The target is a PqqD family protein from Candidatus Cryptobacteroides sp.

Target sequence: MKIRNRHNIRLRKMGSRYMIVNPSSSAINMTDVYTLNESAAFLMRKCLDSESFEIADLVSWLMEEYDVAPELATADATATAEEWLRLELAES

Starting binder: RKRDYRELAEESESGKRIAIERATREVIRELAREYGVSEEEFWRGIRENPDAFFRRLEERRRRR

Folding the sequences together gives this model.
Amino acid sequence: MKIRNRHNIRLRKMGSRYMIVNPSSSAINMTDVYTLNESAAFLMRKCLDSESFEIADLVSWLMEEYDVAPELATADATATAEEWLRLELAES
Amino acid sequence: RKRDYRELAEESESGKRIAIERATREVIRELAREYGVSEEEFWRGIRENPDAFFRRLEERRRRR
């Protein structure tokens, strides 16, 4: 399953936090701004730098950066992809 | 050297290893204070042109 990030998502480090702003064309509300922890920001940067990706790519990137077993990386990568799709930060 | 993945959950505010959350009002207030703008100014900047706004904030912070 190929996944892509929505256009115009920008990842920025703001002080000790990472943030993304999902542009809105009409209404302004709190749901347009997200904070990410270090690992989420790491994955988002990889995803934004890619034309498209699969869950297997997320797993590989996690295991390259972190000391994590494949089973746990797969579970977390899958949950993360599903959440990003639900939040409309990515599409498939 | 790789970081210990499981420690991310213990050190994160949400307790998740990979966390993305809608920004709370408290988080926005903290960021606004850190950059020397009001909460209202922060939201206005994001609403109007987030890329330009964040660029200006970072430039003011660096000053070199």

All structures, and every verdict on whether a replacement strengthens, weakens or preserves binding, are computed rather than measured.

## Candidate 1

Q: What does L8M + K16M + R47Q + P50D do to the starting binder?

A: The score is about level, so the starting design stays. Binder Met8 adds contacts with target Asn37 and Ser39, while Met16 gives up a salt bridge to target Glu83. Gain and loss may cancel.

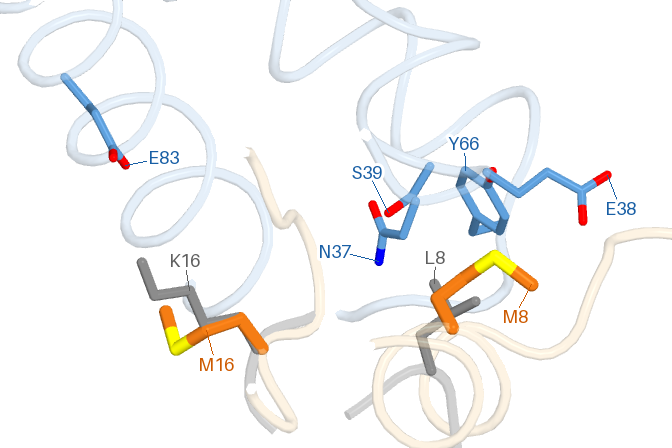
L8M + K16M near target Asn37, Ser39 and Glu83, with old side chains gray, new ones orange and target residues blue. The close-ups each come from a single predicted structure, whose polar contacts are dashed; the text follows the consensus of the predictions, so the two can differ.

## Candidate 2

Q: How does R3K + L8N + I20V + E34Y fare?

A: The modelled interface improves, making this the best design so far. Binder position 3 switches its salt bridge from target Glu38 to Glu65, and binder Tyr34 settles against target Gly15. The smaller binder Val20 still meets target Tyr34, Leu36 and Trp84. No single replacement can be credited.

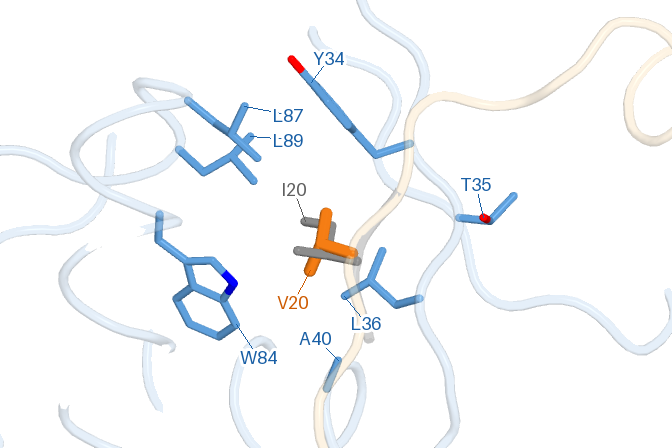
I20V beside target Tyr34, Leu36 and Trp84.

## Candidate 3

Q: What follows from A23P + E48D?

A: The score hardly moves, and neither is kept. Lacking an amide hydrogen, binder Pro23 loses the backbone hydrogen bond to target Val33, though it still rests there. Binder position 48 has no lasting target contact either way.

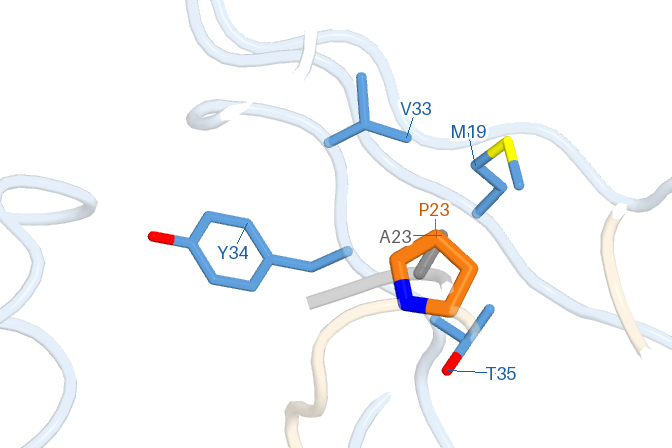
A23P beside target Val33 and Thr35.

## Candidate 4

Q: How does I18H + R22Y compare?

A: It is far inferior by the score and is dropped. Binder Ile18 nestles among target Ala40, Leu43 and Leu62, and the more polar histidine loses all three. That probably outweighs its hydrogen bond to target Thr80 and the added packing of binder Tyr22.

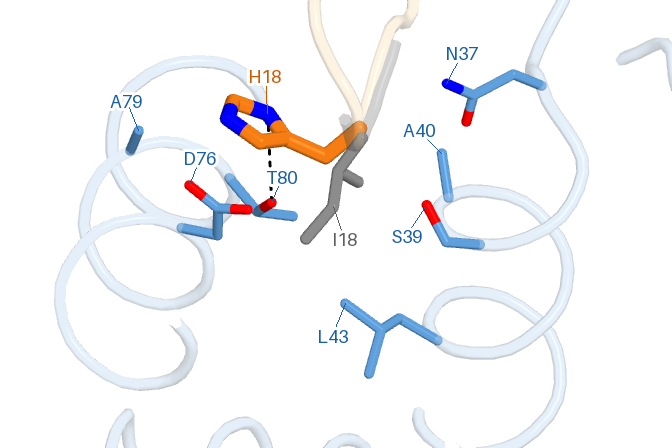
I18H with target Ala40, Leu43 and Thr80.

## Candidate 5

Q: What is the effect of E11Q + R22P?

A: This candidate is superior by the score, and both replacements carry forward. Binder Gln11 reaches target Asn37 and hydrogen-bonds to the backbone of target Glu38, whose charge may have repelled the earlier glutamate. Binder Pro22 touches target Tyr34, as arginine does.

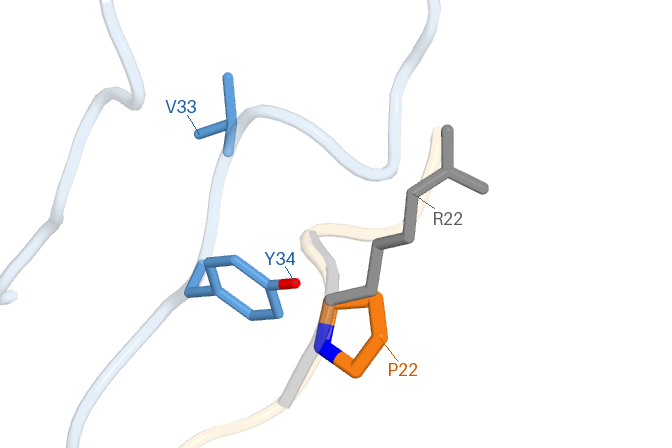
R22P beside target Val33 and Tyr34.

## Candidate 6

Q: Where does Y5L + I18S + R47I + P50T lead?

A: The modelled interface deteriorates sharply, and the set is discarded. Binder Leu5 lacks the tyrosine's hydrogen bond to target Asp76, and small, polar Ser18 vacates the hydrophobic pocket around target Leu43. Either loss could be responsible.

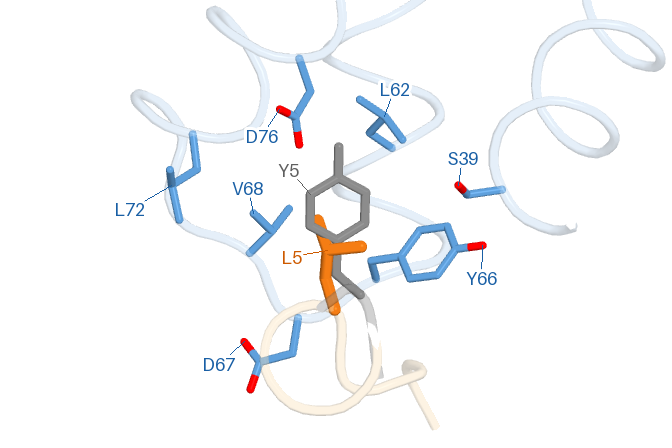
Y5L among target Tyr66, Val68, Leu72 and Asp76.

## Candidate 7

Q: What happens with D4K + R17M + F42L?

A: It roughly ties with the best design so far, which stays. Binder Met17 loses the salt bridge to target Asp76 but keeps its backbone hydrogen bonds to target Asn37 and Ser39, suggesting the charge is dispensable. Binder Leu42 no longer reaches target Met14.

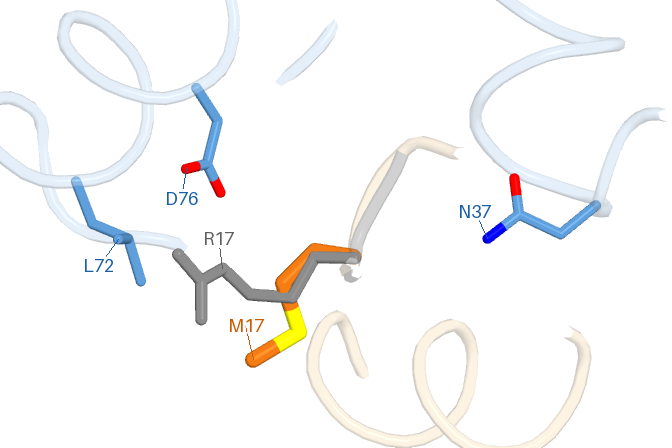
R17M near target Asn37, Leu72 and Asp76.

## Candidate 8

Q: How does K16S + E21Q turn out?

A: By the score it is inferior, so neither is adopted. Binder Ser16 cannot form the lysine's salt bridge to target Glu83, while binder Gln21 preserves backbone pairing with target Thr35. Candidate 1 loses the same bridge without a net cost, so that explanation is uncertain.

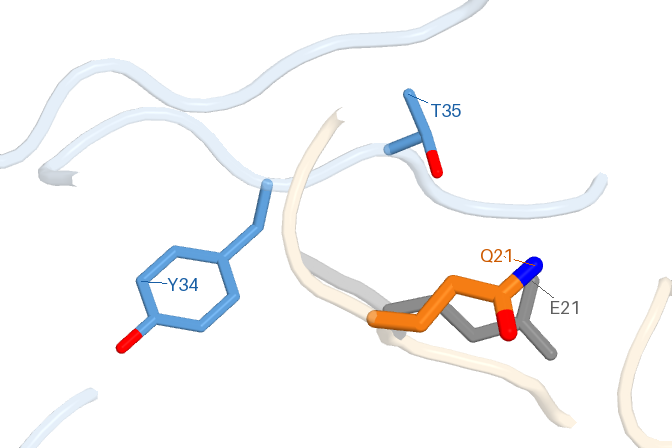
E21Q beside target Tyr34 and Thr35.

## Candidate 9

Q: What comes of R1S + A23P?

A: The modelled interface improves, and both are kept. Binder position 1 has no stable target contact before or after, and binder Pro23 again forfeits the hydrogen bond to target Val33. The contacts do not explain the gain.

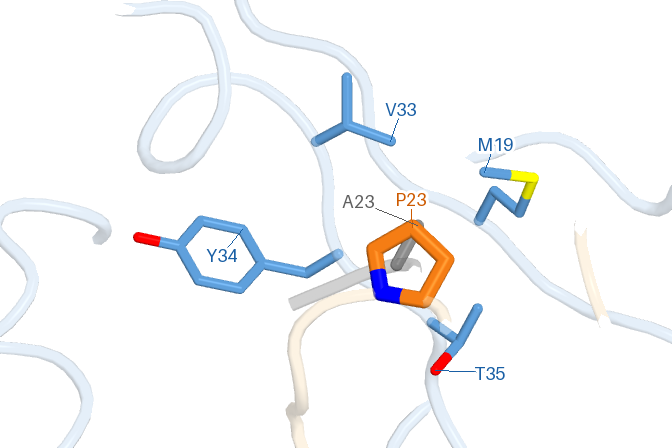
A23P with target Met19, Val33 and Thr35.

## Candidate 10

Q: How does the design respond to I28V + D51L + R55E?

A: Superior by the score, it becomes the best design so far. Binder Leu51 trades salt bridges with target Arg10 and Arg12 for packing against target Arg10 and Val21, while binder Glu55 takes over the Arg12 bridge. Adding nonpolar contact while retaining a charge pair plausibly helps. Binder position 28 stays off the interface.

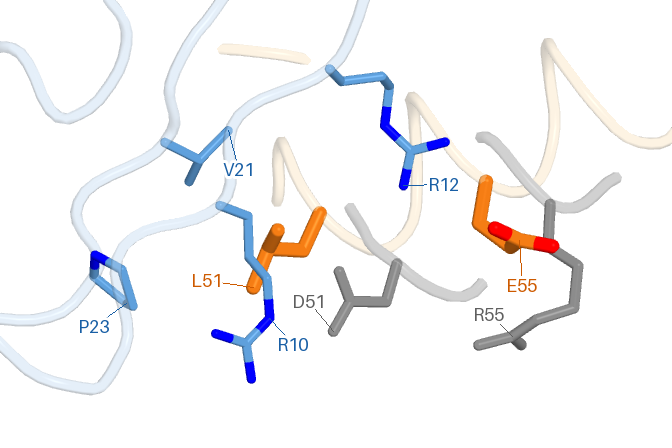
D51L + R55E facing target Arg10, Arg12 and Val21.

## Candidate 11

Q: What does L31D + E58T bring?

A: The result is far inferior by the score and is set aside. Binder Leu31 lies against target Met14, Arg17 and Met19, whereas aspartate only grazes this patch. A short, charged side chain probably suits the methionines poorly. Binder position 58 has little contact to lose.

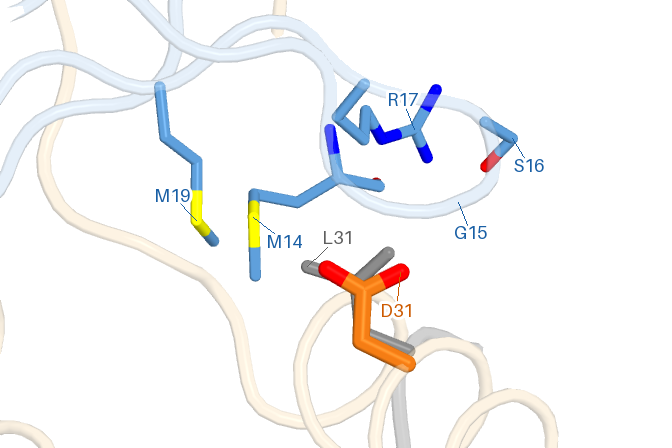
L31D near target Met14, Arg17 and Met19.

## Candidate 12

Q: And K3W + I18L?

A: The modelled interface deteriorates, so neither carries forward. Binder Trp3 loses the salt bridge to target Glu65 and backbone hydrogen bonds to target Glu65 and Asp67. Binder Leu18 keeps all of isoleucine's partners, making position 3 the likelier cause, though altered pocket fit may contribute.

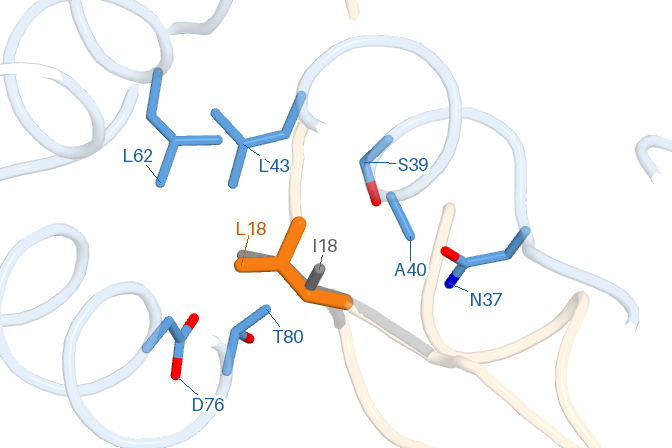
I18L among target Ala40, Leu43 and Leu62.

## Candidate 13

Q: What is the verdict on N8L + Q11L?

A: The pair is inferior by the score and is rejected. Binder Asn8 and Gln11 hydrogen-bond to the target backbone at Ser39 and Glu38, respectively. Leucine side chains cannot, which may explain the decline despite binder Leu8 reaching target Tyr66.

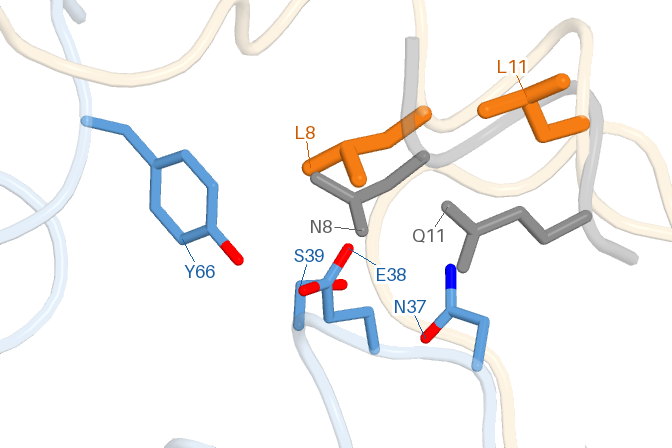
N8L + Q11L near target Asn37, Glu38, Ser39 and Tyr66.

## Candidate 14

Q: How does N8S + R17K perform?

A: The score is essentially unchanged, and the best design so far stands. Both new residues keep backbone hydrogen bonds to target Asn37. Binder Lys17 lets go of target Leu72 and Asp76, again suggesting that arginine is optional.

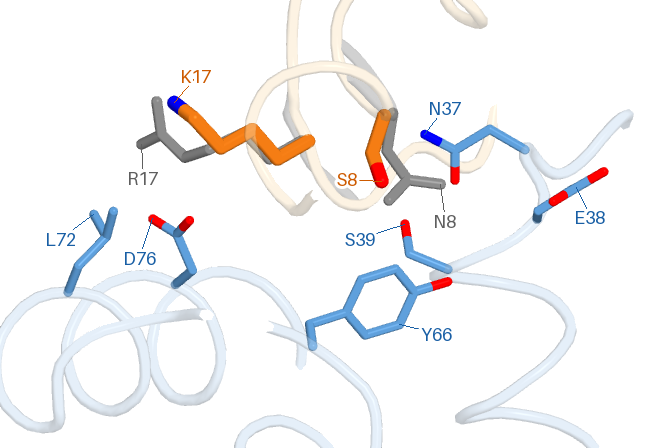
N8S + R17K with target Asn37, Ser39, Leu72 and Asp76.

## Candidate 15

Q: What results from K2F + D4I + E21K + F54Y?

A: The modelled interface deteriorates greatly, and none is retained. Binder Phe2 loses the hydrogen bond to the backbone of target Met63. Binder Tyr54 gains one to the backbone of target Lys13 but leaves target Met19, Val21 and Val33, perhaps to accommodate its hydroxyl. Binder Gln11 also disengages, so the cause may be shared.

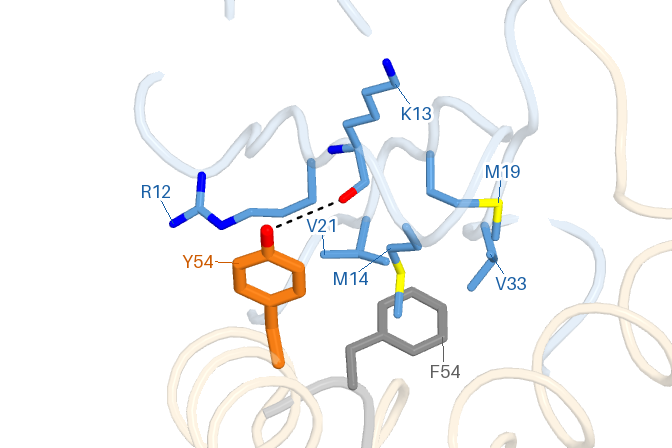
F54Y among target Lys13, Met14, Met19, Val21 and Val33.

## Candidate 16

Q: Where does A19E + E30K + E55Q stand?

A: Far inferior by the score, it is not taken up. Binder Lys30 puts a positive charge beside target Arg17 where glutamate forms a salt bridge, and binder Gln55 loses the bridge to target Arg12. These charge changes seem the likeliest cause, since binder Glu19 keeps its backbone bonds to target Asn37.

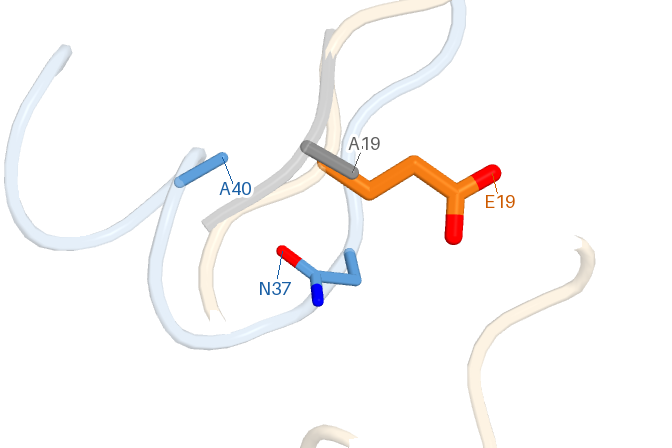
A19E beside target Asn37 and Ala40.

## Candidate 17

Q: What about I18V + P22M?

A: The score holds about even, and neither is kept. The shorter binder Val18 loses target Leu62 and Asp76 but retains target Ala40 and Leu43, apparently enough hydrophobic contact. Binder position 22 only brushes the target with either side chain.

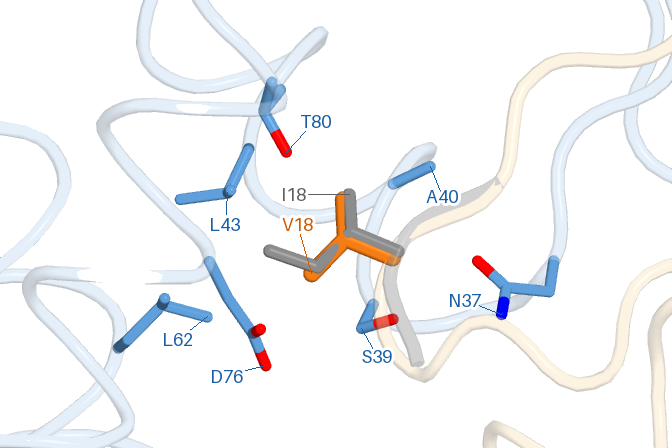
I18V with target Ala40, Leu43, Leu62 and Asp76.

## What the target wants

The best design overall is candidate 10, far superior to the start by the score and with a confidently predicted interface. It combines the replacements of candidates 2, 5, 9 and 10.

Final binder: SKKDYRENAEQSESGKRIAVEPPTREVVRELARYYGVSEEEFWRGIRENPLAFFERLEERRRRR

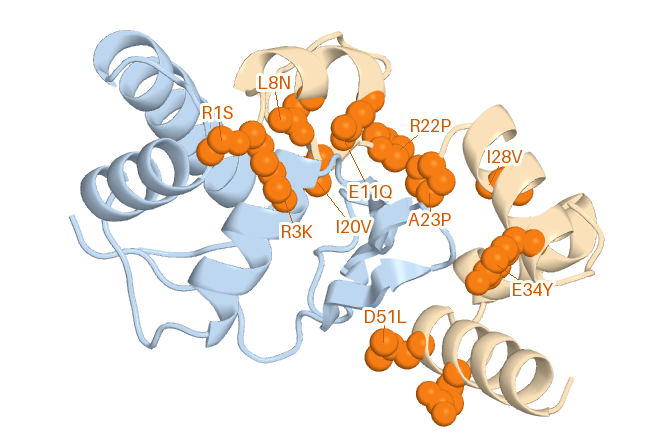
The final complex, with the target pale blue, the binder pale orange and side chains that differ from the start as orange spheres.

The predictions favor hydrophobic anchors on the binder: isoleucine or valine at 18 for the pocket at target Ala40 and Leu43, Leu31 against target Met14 and Met19, and Leu51 and Phe54 over target Val21. Binder residues 19 to 21 pair through their backbone with target Asn37 and Thr35, placing binder Val20 against target Trp84.

Around these anchors, they favor matched polar groups: binder Lys3 for target Glu65, and binder Glu30 and Glu55 for target Arg17 and Arg12. Binder Lys2, Tyr5, Asn8 and Gln11 supply hydrogen bonds, while binder position 17 appears tolerant.

The predictions disfavor polar residues at binder positions 18 and 31, tyrosine at 54, aromatics at 2 and 3, and positive charge facing target Arg17. Because the replacements come in groups, each of these preferences remains an inference.